A nanobody against a phosphopantetheine attachment site domain

The target is a phosphopantetheine attachment site domain protein from Micromonosporaceae, and the sequence used may be just one domain of it. Its binding site combines a helix, a nearby loop and a further helical segment, with hydrophobic side chains lying beside acidic ones. The binder is a nanobody of 124 residues. All structures and binding effects described here are model predictions and should not be taken as experimental findings.

Target sequence: MTTTTRTEIEIADWLTERVAYYLETPAEGVDRSAQLSDLGFDSVYAMTLSGDIEEWLNIEIDATVAWDHPTVLALAGYLHERLTGG

Starting nanobody: DVQLVESGGGLVQPGGSLRLSCAYSGSLGSGFIIDWYRQAPGKERELVAGIVVSRSTSADSTNYADSVKGRFTISRDSAKNTVYLQMNSLKPEDTAVYYCNALTRVRGRVYHYWGQGTQVTVSS

Residues are numbered sequentially along each chain, without an antibody numbering scheme. At the outset, the binder's CDR3 lies along the target helix that includes S43, V44, M47 and E54. CDR2 meets the target's D62, T64, W67 and D68, and CDR1 also reaches W67. Every mutation is made in the binder, and each design is compared with the incumbent, the best design so far.

The design I33→M/H112→F has lower predicted affinity than the starting nanobody. In the incumbent, I33 of CDR1 rests against the target's W67, while H112 of CDR3 only grazes the target's V44. Methionine is longer and more flexible than isoleucine, and phenylalanine is less polar than histidine. The mutant cannot be placed reliably on the target, so contacts do not show which change is costly.

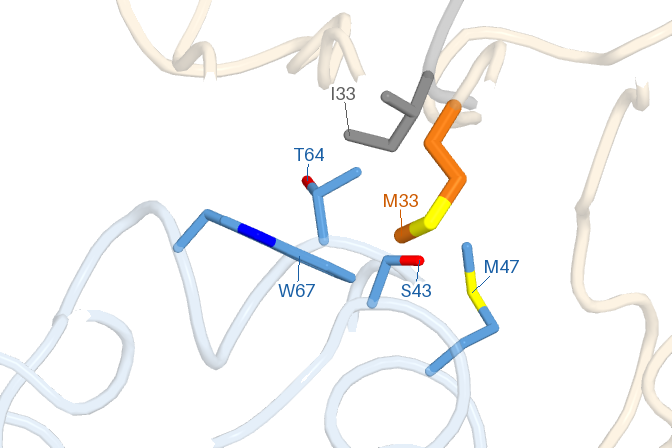
I33→M near target S43, M47, T64 and W67, with the old side chain gray, the new one orange and target residues blue. Only one of the repeated predictions is pictured each time, with dashes for its possible hydrogen bonds; a bond that most other predictions lack is treated as absent in the text.

Against the incumbent, S54→Y/R55→N loses on predicted affinity. Within CDR2, S54 hydrogen-bonds to the target's T64 and D68, and R55 forms a salt bridge with its D62. The mutant's binding geometry is uncertain, but a bulky ring and a neutral amide could plausibly disrupt this polar arrangement.

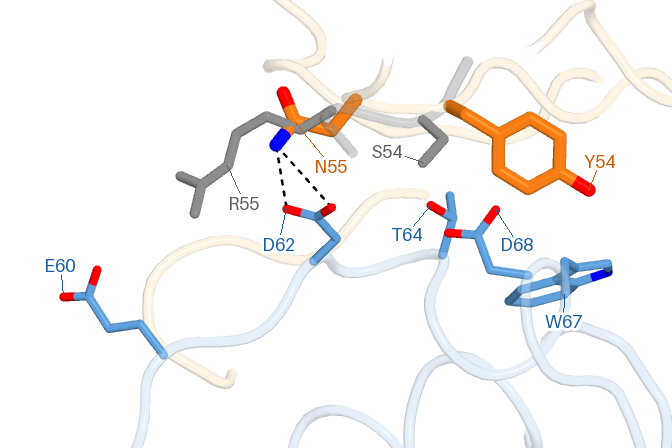
S54→Y/R55→N near target D62, T64, W67 and D68.

With F32→D in place, modelled binding is far weaker than for the incumbent. F32, in CDR1, makes only glancing contact with the target's T64, and the mutant has no dependable pose. So small a contact hardly explains the loss. The ring may support the loop's shape, or a carboxylate may be unwelcome near an acidic surface.

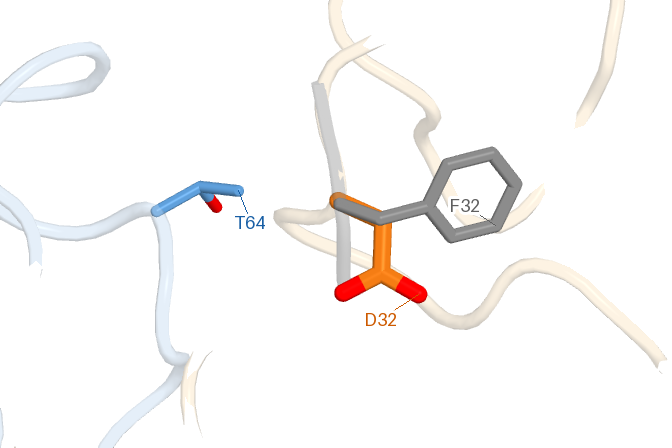
F32→D near target T64, with the mutant laid onto the earlier design's pose.

Per the model, T57→R/G108→R probably enhances recognition of the target. T57 in CDR2 scarcely reaches the target's D68, whereas R57 lies against it, forms a salt bridge and hydrogen-bonds to its backbone. G108 in CDR3 has no lasting contact, whereas R108 covers the target's G51 and pairs with its D52 and E55. Long, positive side chains appear to suit these acidic edges, although their separate shares are unknown. This design becomes the incumbent.

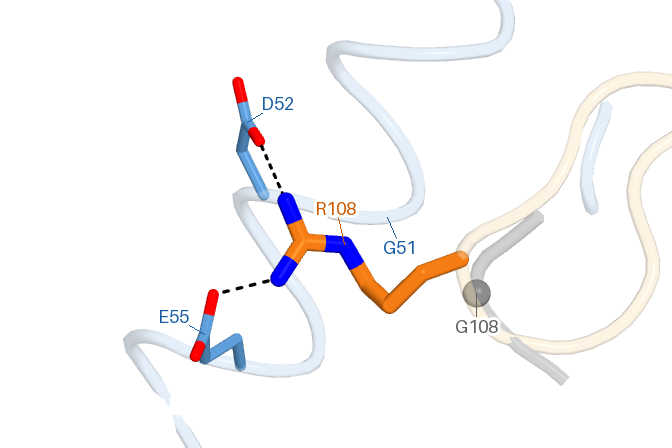
G108→R near target G51, D52 and E55.

Should the binder carry L103→V/R107→G, both in CDR3, its affinity is expected to rise. Valine keeps leucine's contacts with the target's S43 and M47, and glycine gives up only a faint touch on its G51. Elsewhere, the binder's D35 gains a hydrogen bond to the target's S43 and V110 settles against the target's T48, while R55 loses a backbone hydrogen bond to the target's D62. The shorter side chain at 103 may let the helix seat more closely. Both mutations are carried forward.

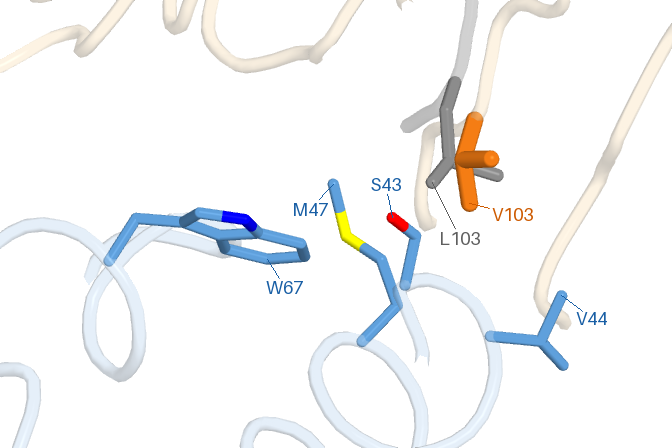
L103→V near target S43, V44, M47 and W67.

The mutation H112→Q raises predicted affinity above that of the incumbent. By this stage the CDR3 histidine lies against the target's V44, and glutamine does the same. A flexible amide may fit there more easily than a ring, but the contacts do not reveal the cause. Q112 joins the incumbent.

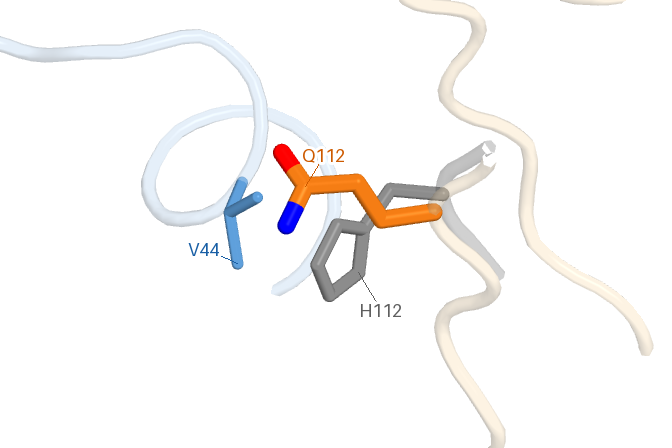
H112→Q near target V44.

The I33→D/R105→N design loses heavily to the incumbent on computed affinity. I33 touches the target's S43, M47 and W67; aspartate keeps W67 and hydrogen-bonds to S43, but brings a charge into largely nonpolar surroundings. R105 in CDR3 stretches across the target's M47, S50, G51 and A63, hydrogen-bonding to S50 and forming a salt bridge with E54. Asparagine manages only contact with A63 and a hydrogen bond to the M47 backbone. The binder's R108 also switches from the target's E55 to E54. Either mutation could account for the loss.

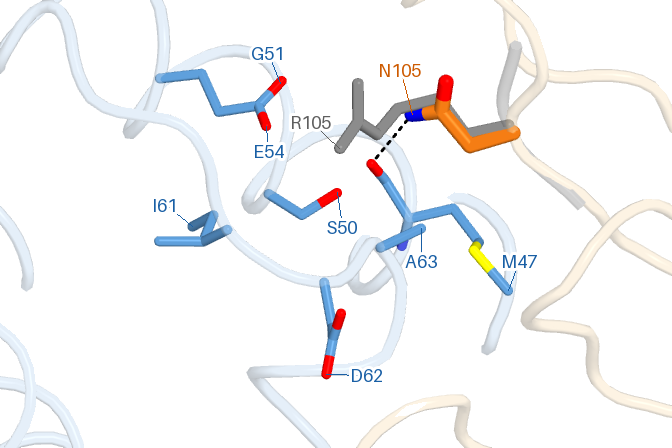
R105→N near target M47, S50, G51, E54 and A63.

With V103→F, binding is predicted to be much weaker than for the incumbent. Both CDR3 side chains contact the target's S43, V44 and M47, and the binder's R105 even gains a hydrogen bond to the backbone of the target's I61. The contacts alone therefore do not explain the result. A reasonable inference is that the space against this helix is too tight for an aromatic ring.

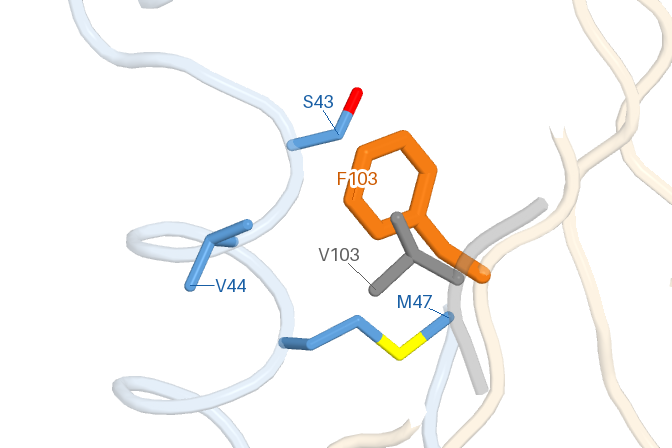
V103→F near target S43, V44 and M47.

According to the model, S56→A/R105→S probably impairs recognition. S56 in CDR2 hydrogen-bonds to the target's D62, including through the backbone, while alanine merely brushes it. Serine at 105 retains contact with the target's M47 but cannot reach S50 or E54. A new hydrogen bond from the binder's R57 to the target's T64 apparently does not make up for these losses.

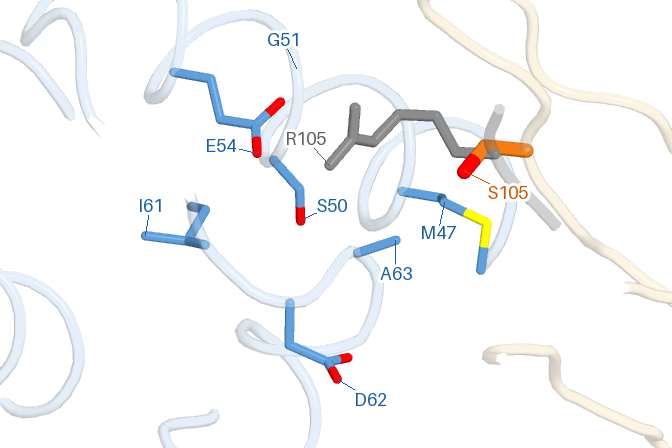
R105→S near target M47, S50, G51, E54 and A63.

If the binder carries S54→D/R108→Q, its affinity is expected to hold roughly steady. D54 gives up serine's hydrogen bonds to the target's T64 and D68 and sits near the like charge of its D62. Q108 lies against the target's G51 and E55 without arginine's salt bridges, and the binder's S56 loses a hydrogen bond to D62. New contacts may compensate: the binder's I33 reaches the target's T64, and the binder's S61 meets the target's W67 and hydrogen-bonds to D68. The incumbent stays, but the charge at 108 seems dispensable in this combination.

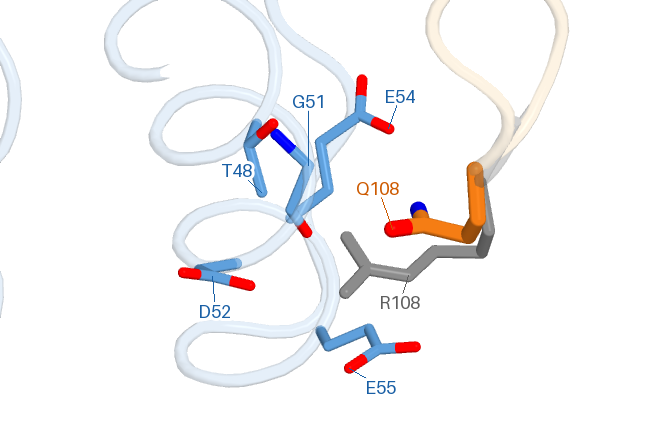
R108→Q near target G51, D52, E54 and E55.

The design F32→Y/V52→I about matches the incumbent in predicted affinity. Tyrosine in CDR1 skims the target's M47 and T64 just as phenylalanine does, and isoleucine in CDR2 preserves valine's contacts with the target's T64 and W67. Both changes keep the character of the original side chain, which may be why they are tolerated. Neither is retained.

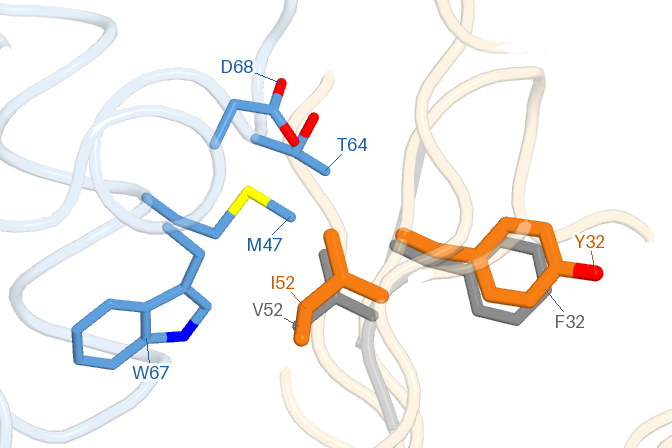
F32→Y/V52→I near target M47, T64, W67 and D68.

Against the incumbent, I33→V wins on modelled affinity. Isoleucine contacts the target's S43, M47 and W67, while valine, one carbon smaller, keeps only W67. The gain thus comes with less contact. Trimming this CDR1 side chain may relieve crowding while preserving a nonpolar partner for the tryptophan. This design becomes the incumbent.

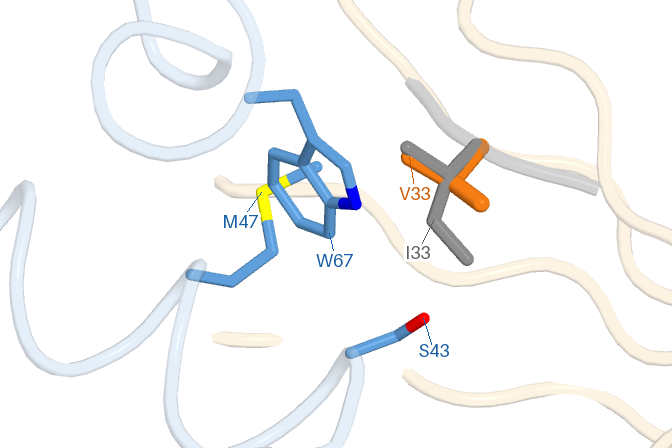
I33→V near target S43, M47 and W67.

With D35→S/S54→W in place, computed binding is far weaker than for the incumbent. Shortening D35 in CDR1 removes its hydrogen bond to the target's S43. W54 spreads over the target's D62, T64 and D68, but lacks serine's hydrogen bonds. In CDR3, V110 gains contact with the target's V44, while R105 loses its packing against the target's S50 and R108 its hydrogen bond to the G51 backbone. Added surface seems a poor exchange for polar pairing, although the mutations cannot be judged separately.

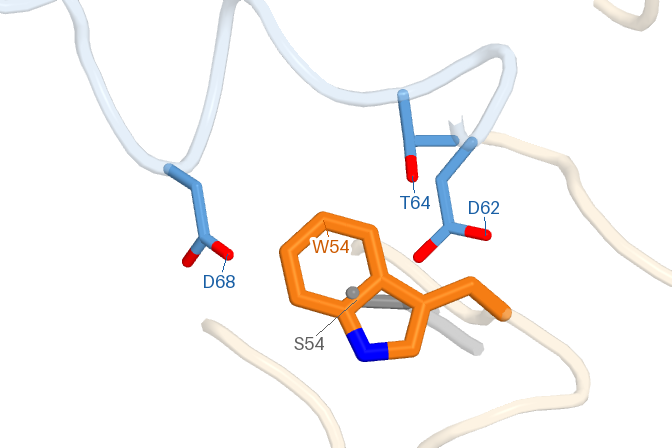
S54→W near target D62, T64 and D68.

Per the model, R57→K probably leaves recognition intact. Lysine in CDR2 still lies against the target's D68, though without arginine's salt bridge. A long, positive side chain may be enough here, whatever its exact pairing. The incumbent keeps R57.

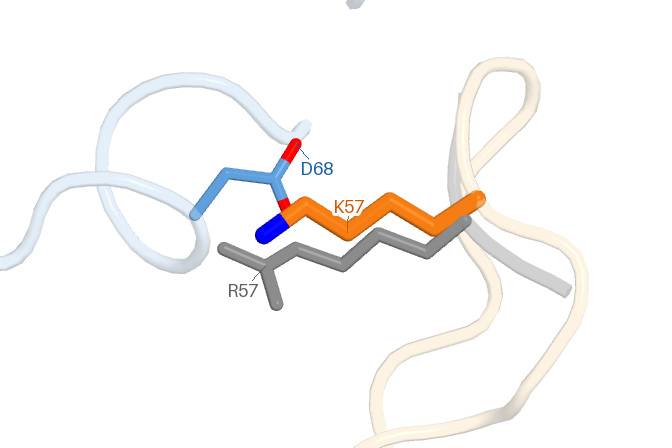
R57→K near target D68.

Should the binder carry V103→W/T104→M, its affinity is predicted to fall sharply. Tryptophan touches the same target residues as valine, S43, V44 and M47, and position 104 remains at the fringe of M47. However, the binder's D35 loses its hydrogen bond to S43, and its R108 and Q112 lose packing against the target's E55 and V44, respectively. This suggests that the large ring displaces CDR3, in keeping with the phenylalanine result, though M104 may contribute.

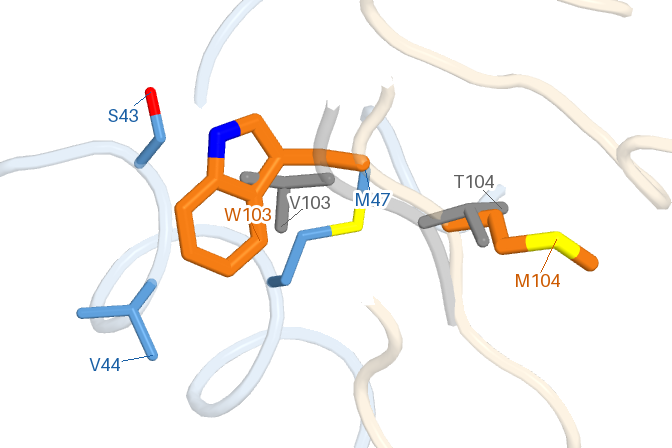
V103→W/T104→M near target S43, V44 and M47.

The design R55→H/V103→Y has much lower predicted affinity than the incumbent. Histidine in CDR2 stays against the target's D62 but forms no salt bridge. Tyrosine contacts the target's S43 and V44 but not M47, and the binder's Q112 again parts from V44. Crowding at 103 is a likely cause, with the lost charge pair possibly adding to it.

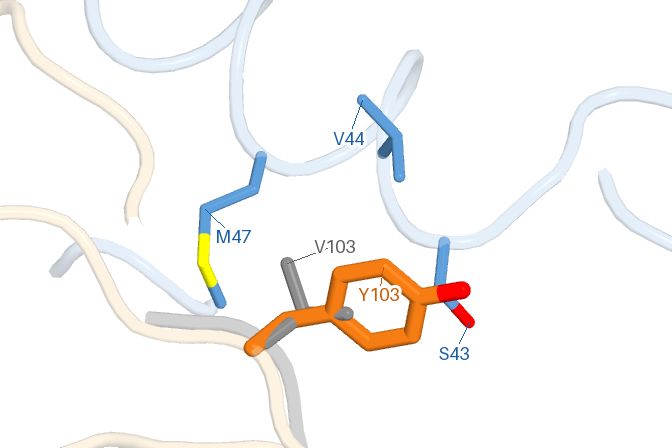
V103→Y near target S43, V44 and M47.

Against the incumbent, G107→R ties on computed affinity. Both residues lie at the margin of the target's E54, and the binder's R108 loses its hydrogen bond to the target's G51 backbone. Restoring this CDR3 arginine changes so little that the earlier gain from L103→V/R107→G probably owes more to valine. G107 remains.

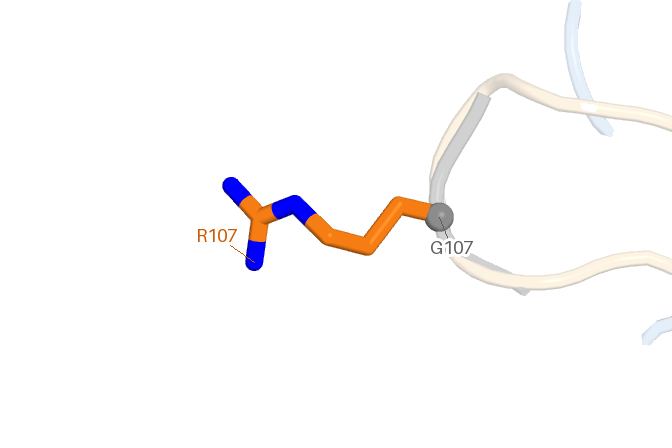
G107→R, with no target residue close enough to be drawn.

With R105→W, binding is expected to be far weaker than for the incumbent. Tryptophan covers the target's M47, S50, G51, E54 and A63, but makes neither the hydrogen bond to S50 nor the salt bridge with E54. The binder's R108 shifts toward E54, abandoning the target's G51 and D52. As a lone mutation, this suggests that covering the surface cannot replace arginine's flexible stem and charged tip.

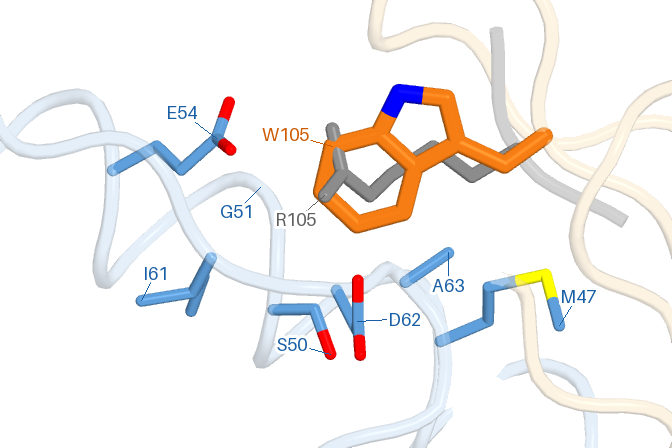
R105→W near target M47, S50, G51, E54 and A63.

In the model, S54→N/R105→F probably impairs recognition severely. N54 keeps the hydrogen bond to the target's T64 but not that to D68. F105 rests on the target's M47, G51 and A63 without polar bonds to S50 or E54. The binder's R57 gains a salt bridge with the target's D62, while S56 loses its hydrogen bond there and R108 leaves the target's G51. The loss resembles that with tryptophan at 105, though N54 may share responsibility.

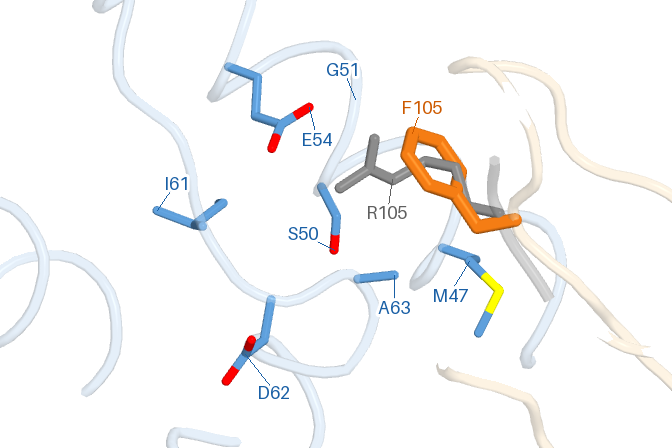
S54→N/R105→F in a close-up of position 105, near target M47, S50, G51, E54 and A63.

The best design overall is I33→V/T57→R/L103→V/R107→G/G108→R/H112→Q. It is predicted to bind far better than the starting nanobody, and its interface is modelled with confidence.

Final nanobody: DVQLVESGGGLVQPGGSLRLSCAYSGSLGSGFVIDWYRQAPGKERELVAGIVVSRSRSADSTNYADSVKGRFTISRDSAKNTVYLQMNSLKPEDTAVYYCNAVTRVGRRVYQYWGQGTQVTVSS

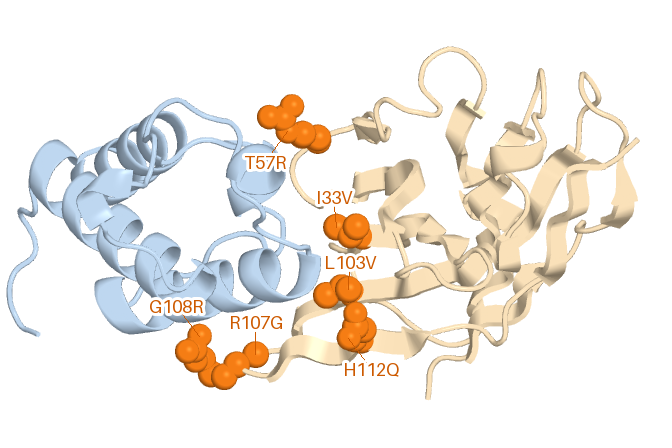
The final complex, with the target pale blue, the binder pale orange and side chains that differ from the start shown as orange spheres.

For this target, the predictions favor compact hydrophobic residues at the centre of the interface. Valine suits binder position 103, against the target's S43, V44 and M47, and position 33, against its W67. Position 52 appears to accept valine or isoleucine. Along the target helix, the binder's D35 hydrogen-bonds to S43, V110 lies against M47 and T48, and glutamine is preferred to histidine at 112, beside V44.

Around this centre, the predictions favor polar and positive groups facing the target's acids. The strongest case is the binder's R105, which reaches the target's S50 and E54; every design that replaces it fares worse. The binder's S54, R55 and S56 engage the target's D62, T64 and D68, though none is tested alone. Arginines at 57 and 108 help as a pair, yet lysine serves at 57 and glutamine is tolerated at 108 alongside S54→D. The changes to avoid, on these predictions, are aromatic rings at 103, rings or short side chains at 105, and aspartate in place of the ring at 32.